# Reshaping a minibinder for a nuclear transport factor 2 family protein

The target is a nuclear transport factor 2 family protein from Labrys, or possibly one domain of it: MAKRTLIETMLRTCYAMRRAEDIEGALESFTEDATFRLVGNPGLAPLTKAVTGRDALRAMLTQLARDWDWRDYHITSIMVDGDHAVVHSRGRMRYTPKNAAMETETLDLITIRDGKISDFQQFCDTHMAASLMMAGTA

The starting design is a minibinder of 91 residues: MARDDDEEEEEEEEEEEEEEDDGSLDRALRWLAPLIEVNKEYAKEFKKAKKDAKGNSEDRITALFQLRFVEQNLEDFRELKRILKKMAKKA

Predicted structure:
Amino acid sequence: MAKRTLIETMLRTCYAMRRAEDIEGALESFTEDATFRLVGNPGLAPLTKAVTGRDALRAMLTQLARDWDWRDYHITSIMVDGDHAVVHSRGRMRYTPKNAAMETETLDLITIRDGKISDFQQFCDTHMAASLMMAGTA
Amino acid sequence: MARDDDEEEEEEEEEEEEEEDDGSLDRALRWLAPLIEVNKEYAKEFKKAKKDAKGNSEDRITALFQLRFVEQNLEDFRELKRILKKMAKKA
Repeated sequence: MAKRTLIETMLRTCYAMRRAEDIEGALESFTEDATFRLVGNPGLAPLTKAVTGRDALRAMLTQLARDWDWRDYHITSIMVDGDHAVVHSRGRMRYTPKNAAMETETLDLITIRDGKISDFQQFCDTHMAASLMMAGTA
Repeated sequence: MARDDDEEEEEEEEEEEEEEDDGSLDRALRWLAPLIEVNKEYAKEFKKAKKDAKGNSEDRITALFQLRFVEQNLEDFRELKRILKKMAKKA
């Protein structure tokens, strides 16, 4: 109970920092050796290539904040099971370079170590994400 | 036009009646199931679009591109489903 609440609070804080584009604040929720990736097709690389370590994670989160507008995208539930958590989020996602948006959802599979995120895998409809990135605003 | 091949058959196994997990992981599985079904429908749709498009038309190229993403989604979502079910079965 208490451990579950601490994990939920840490995760809600981390996601709030990302929504506020406070990358350094969000990084405090990750271990120094944390791994982060969007799970999906190599055609979305480098997004779908795992990054490991604080510097690579900072670069990835910074690029995500530039390319994707997540202001209307919020956690709907957090499920904690031991040292694992599953976070469901929903809302409007906008790919800024093409000014294209869609309602979507994600499910994040998270591993916790020492009260911090040591592994973060985001699952989403990458077919939809690719469609936004390919939108024909040209 | 000739029918391609049979539609994929839903291979949904009946839910096991043995010890079900608590409701939290069950919620994640309920979220995931429609995503799997939607991508199965997309795969069927894009396979048909690919077959109906001729040559190197833009429609065929688009269908091939979309199909690759959808097939990868299905692999990844099915793996996630398996992981969640394994977590849910731990007593």

Two binder helices lie across the site. The target's strands offer a largely hydrophobic surface, including Met79, Val86, Leu107, Leu109 and Phe123. Nearby are a target loop running from Val39 to Leu44 and a stretch, Cys124 to His127, that leads into a helix.

Each round makes one swap in the working design, meaning the best binder so far, and only an improvement is carried forward. All structures and binding effects here are predictions from computer-modelled interfaces, not measurements.

## Round 1: Tyr42 to Arg

Tyr42, in the binder's first helix, rests against target His127. What does swapping it for Arg do to binding?

Result: Binding is predicted to strengthen, and Arg42 enters the working design. It forms a salt bridge with target Asp125, while binder Asn73 trades its hydrogen bond to Asp125 for one to the backbone of target Cys124. Pairing opposite charges probably offers more here than the ring contact does.

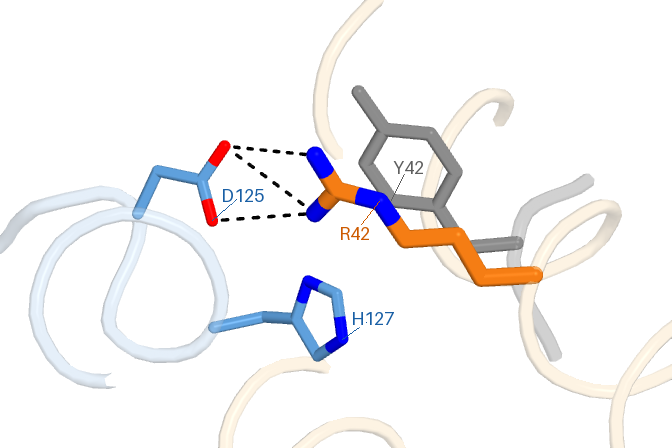
Tyr42 to Arg, with the old side chain gray, the new one orange, and target Asp125 and His127 blue. In every panel, a dashed line is a polar contact in that particular model; the discussion ignores those that don't recur across predictions.

## Round 2: Glu17 to Tyr

Glu17 sits in a binder loop and makes no lasting contact with the target. Does a Tyr variant hold on more tightly?

Result: Seemingly not; its predicted grip stays similar, so Glu17 remains. Contacts appear elsewhere, including a hydrogen bond from binder Ser24 to the backbone of target Met79, but the tyrosine itself finds no partner, which may be why little changes.

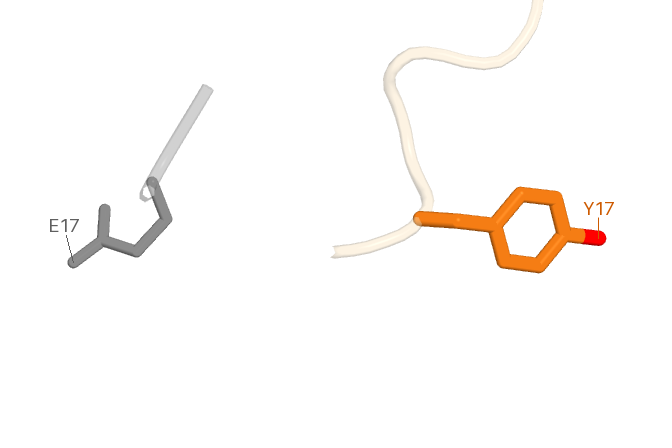
Glu17 to Tyr, with the old binder laid onto the new pose and no target residue near enough to draw.

## Round 3: Asp76 to Trp

Asp76, in the binder's second helix, lies against target Val39 and Phe123. Can you tell whether Trp here damages the interface?

Result: Yes, binding is expected to suffer, and Asp76 stays. The variant cannot be placed reliably on the target, so its contacts are unknown. Hydrophobic neighbours might seem to invite an indole ring, but there may be too little room.

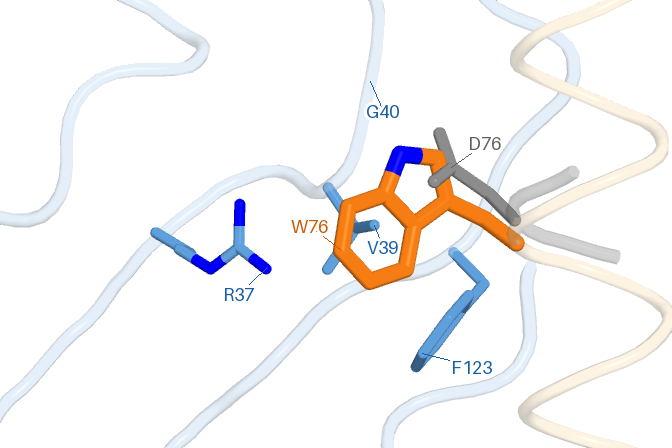
Asp76 to Trp, with target Arg37, Val39, Gly40 and Phe123.

## Round 4: Arg42 to Leu

Binder Arg42 pairs its positive charge with target Asp125. What follows for binding if Leu takes its place?

Result: Predicted binding weakens, so the swap is dropped. No dependable arrangement of the complex emerges. Leucine is short and uncharged, which makes loss of the salt bridge the likely cause.

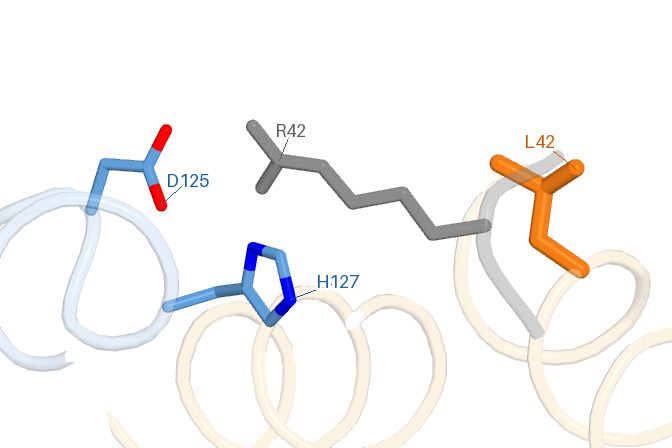
Arg42 to Leu, with the variant laid onto the earlier design's pose beside target Asp125 and His127.

## Round 5: Asp21 to Gln

Asp21, early in the binder's first helix, has no regular partner on the target. Does Gln here give a tighter hold?

Result: Apparently not; the computed hold is much the same, and Asp21 is retained. Gln21 reaches target Met79, and binder Gln72 picks up a contact with target Gly40, but these touches seem to add little.

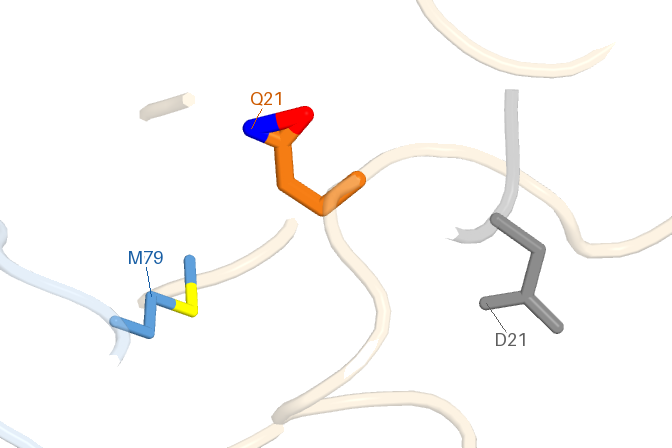
Asp21 to Gln near target Met79, with the old binder laid onto the new pose.

## Round 6: Asp76 to Glu

Binder Asp76 touches target Val39 and Phe123, and Glu offers the same charge on a side chain one carbon longer. Would you say this swap harms the interface?

Result: Yes, modelled binding suffers, and the working design keeps Asp76. The variant's position on the target is uncertain. Charge alone appears insufficient, and the extra length may fit poorly.

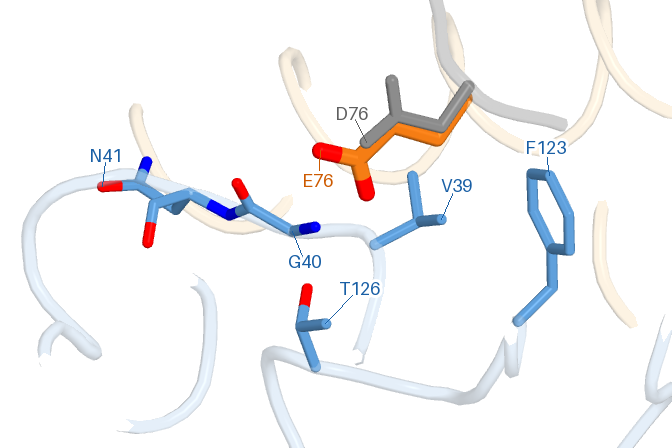
Asp76 to Glu, with target Val39, Gly40, Asn41, Phe123 and Thr126.

## Round 7: Leu84 to Phe

Leu84, in the binder's second helix, only grazes target Val86. What consequence does a swap to Phe have?

Result: Essentially none; predicted binding is about the same, so Leu84 stays. The ring sits more fully against Val86, suggesting that this spot accepts either hydrophobic side chain without rewarding the larger one.

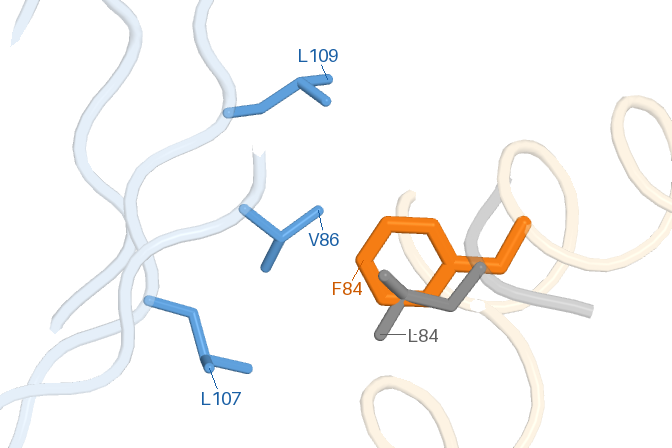
Leu84 to Phe, with target Val86, Leu107 and Leu109.

## Round 8: Asp76 to Leu

Leu is branched like binder Asp76 but would present a nonpolar tip to its neighbours, target Val39 and Phe123. Does this variant grip more tightly?

Result: Seemingly not; its predicted grip loosens greatly, and the swap is discarded. There is no trustworthy bound structure to inspect. With Trp and Glu also losing ground, the position appears to prefer a side chain that is both short and polar, although the contacts of Asp76 do not explain why.

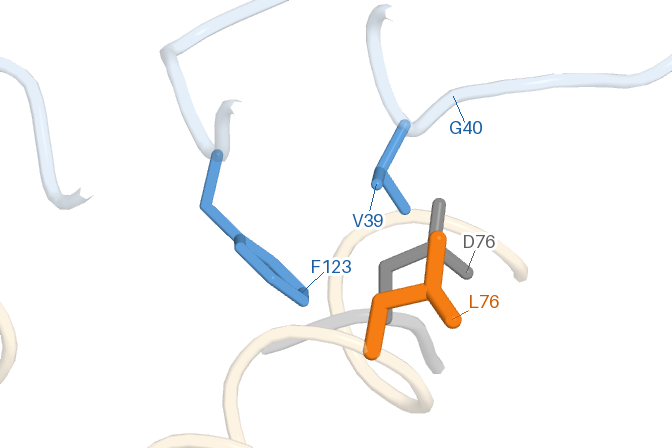
Asp76 to Leu, with target Val39, Gly40 and Phe123.

## Round 9: Asn73 to Thr

Asn73, in the binder's second helix, hydrogen bonds to the backbone of target Cys124 and Thr126, and to the Thr126 side chain. Can you tell whether Thr in its place damages the interface?

Result: Yes, binding is predicted to suffer, so Asn73 remains. Thr73 makes no consistent contact with the target. Although polar, it is probably too short to reach the amide's partners.

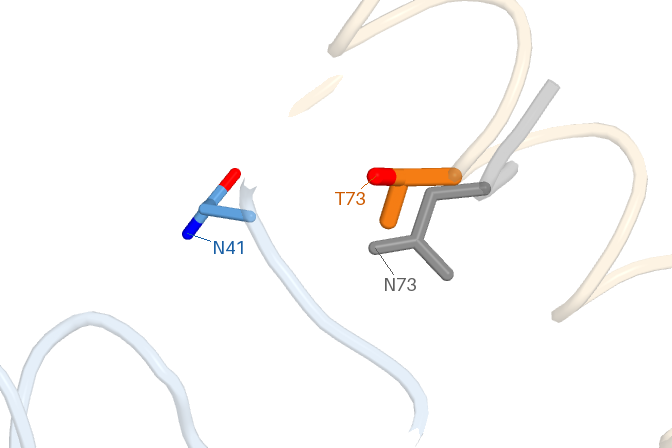
Asn73 to Thr near target Asn41, with the old binder laid onto the new pose.

## Round 10: Asn73 to Phe

Binder Asn73 meets target Cys124 and Thr126 through hydrogen bonds. How does binding respond to the larger, aromatic Phe?

Result: Computed binding becomes far weaker, and Asn73 is kept. The modelling settles on no convincing placement. A phenyl ring cannot replace the amide's hydrogen bonds and may also crowd the target backbone, which could explain why it fares worse than Thr.

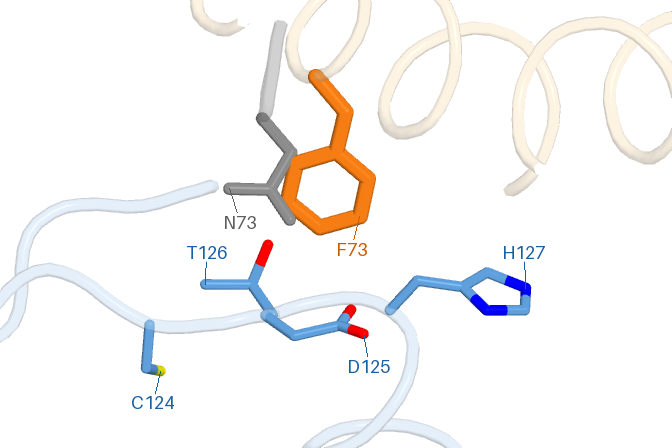
Asn73 to Phe, with the variant laid onto the earlier design's pose beside target Cys124, Asp125, Thr126 and His127.

## Round 11: Arg42 to Lys

Binder Arg42 forms a salt bridge with target Asp125, and Lys carries the same charge. Does the Lys variant hold the target more firmly?

Result: It seems not; the modelled hold slackens, so Arg42 stays. Lys42 only brushes target Asp125 and His127, and binder Asn73 loses its hydrogen bond to the backbone of target Cys124. Arginine's reach and broad guanidinium group probably provide a geometry that Tyr, Leu and Lys cannot.

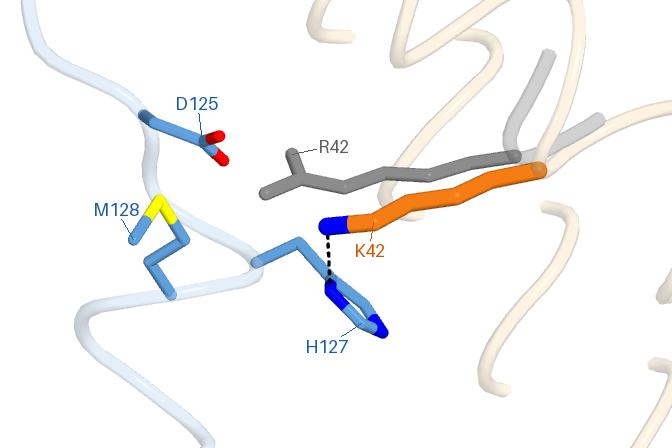
Arg42 to Lys, with target Asp125, His127 and Met128.

## Round 12: Phe69 to Val

Phe69, in the binder's second helix, presses against target Asn41, Leu44, His127 and Ala130. Would you expect Val here to damage the interface?

Result: No, predicted binding benefits greatly, and Val69 joins the working design. It nestles against target Leu44 and Thr126. Binder Phe65 now meets target Gly43, binder Gln72 meets target Gly40, and binder Arg68 gains a backbone hydrogen bond with target Asn41. Removing the bulky ring plausibly lets the helix settle better against the target loop.

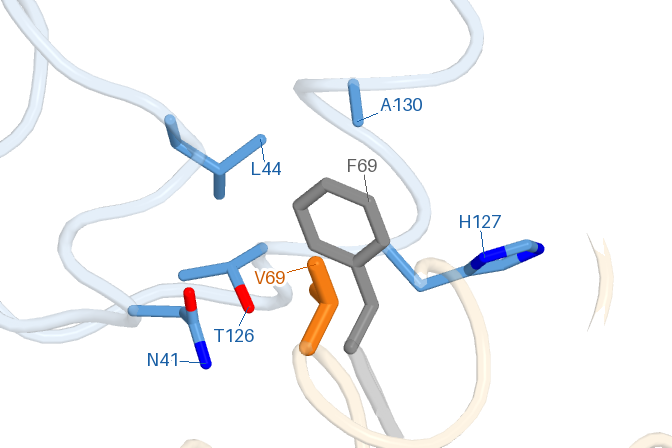
Phe69 to Val, with target Asn41, Leu44, Thr126, His127 and Ala130.

## Round 13: Gln72 to Tyr

Gln72, a turn along the binder helix from Val69, lies against target Gly40 and Asn41. What effect does a swap to Tyr have?

Result: Binding is predicted to become much weaker, and Gln72 is retained. Tyr72 touches target Asn41 and Pro42 but gives up Gly40. A large, rigid ring probably follows this loop less closely than flexible glutamine does.

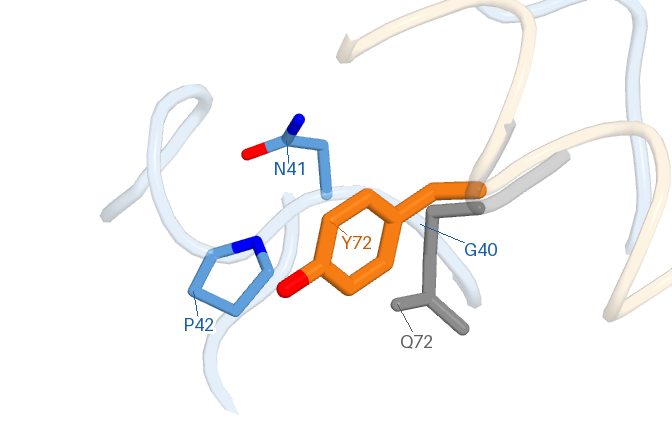
Gln72 to Tyr, with target Gly40, Asn41 and Pro42.

## Round 14: Glu17 to Tyr

Glu17, in its binder loop, still lacks a stable target contact. With Val69 now present, does Tyr here tighten the grip?

Result: Apparently not; the expected grip stays similar, and Glu17 remains. The tyrosine again engages nothing on the target, consistent with a position outside the interface.

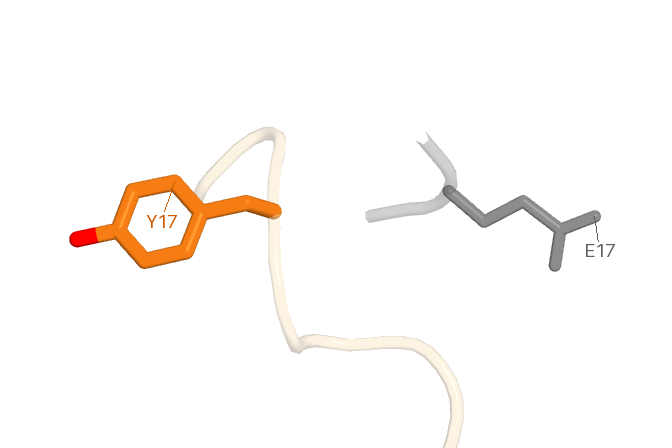
Glu17 to Tyr, with the old binder laid onto the new pose and no target residue within drawing range.

## Round 15: Asp21 to Tyr

Binder Asp21 has no persistent contact with the target. Can you tell whether swapping it for Tyr hurts the interface?

Result: No, binding is predicted to hold, but with no gain Asp21 stays. Tyr21 also fails to engage the target, so its added surface presumably goes unused.

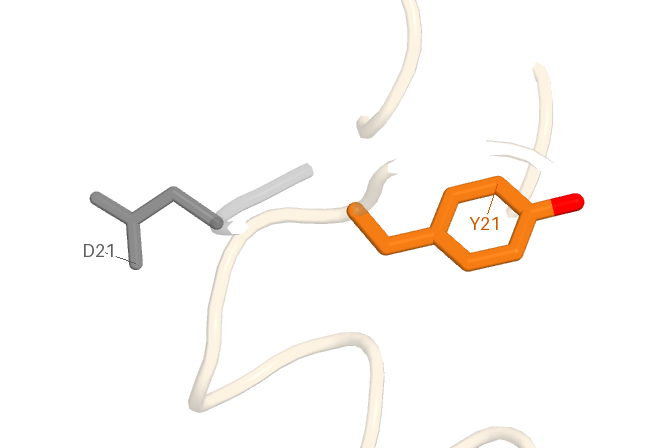
Asp21 to Tyr, with the old binder laid onto the new pose and no target residue close enough to show.

## Round 16: Asp21 to Gln

Binder Asp21 remains without a target partner. Does Gln hold on more tightly in a design that carries Val69?

Result: Seemingly not; the computed grip is similar, and the working design is unchanged. This time Gln21 keeps no contact even with target Met79, suggesting that the earlier touch is incidental.

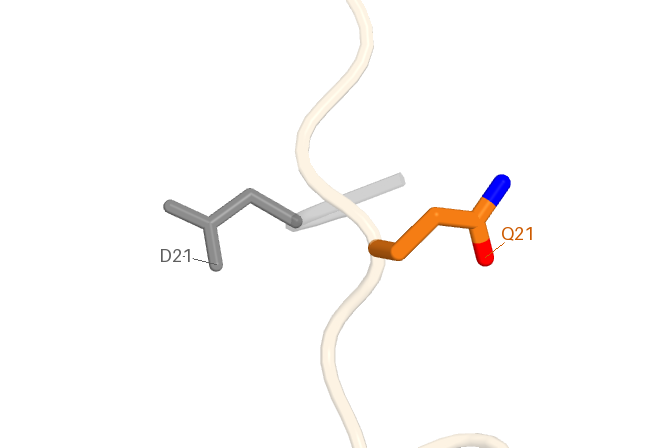
Asp21 to Gln, with the old binder laid onto the new pose and no target residue near enough to appear.

## The final design

The best design overall carries Tyr42 to Arg and Phe69 to Val. It is predicted to bind far better than the starting design, and its interface is modelled with confidence.

Final sequence: MARDDDEEEEEEEEEEEEEEDDGSLDRALRWLAPLIEVNKERAKEFKKAKKDAKGNSEDRITALFQLRVVEQNLEDFRELKRILKKMAKKA

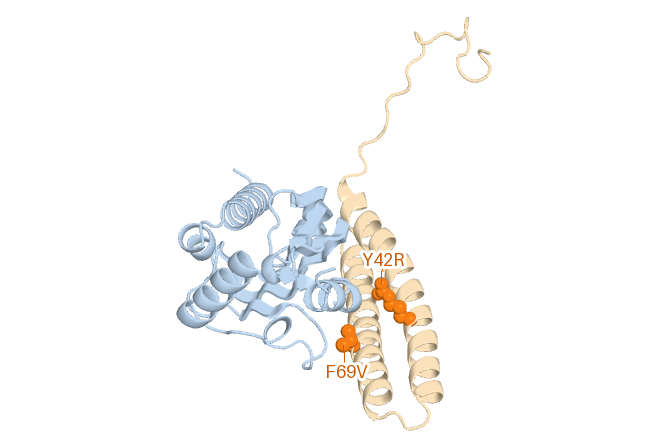
The whole final complex, with the target pale blue, the binder pale orange, and the changed side chains Arg42 and Val69 as orange spheres.

## What this target wants from a binder

Along target Cys124 to Thr126, the predictions favor precise polar partners: binder Arg42 for the salt bridge to Asp125, and binder Asn73 for hydrogen bonds to Cys124 and Thr126. Even the related side chains Lys42 and Thr73 lose predicted binding.

Beside the target loop from Val39 to Leu44, they favor modest size: a small hydrophobic Val at binder position 69, a flexible Gln at 72 and a short, polar Asp at 76. Aromatic rings at binder positions 69, 72, 73 and 76 are disfavored, as are Glu and Leu at 76.

In the model, binder Trp31, Leu80, Ile83, Leu84 and Met87 cover the target's strands with hydrophobic side chains, and Trp31 adds a hydrogen bond to target Glu105. Of these, only position 84 is varied here, and Phe does about as well as Leu. The swaps at binder positions 17 and 21 make little difference, so the predictions favor attention to polar geometry around target Asp125 and an uncrowded fit against the target loop.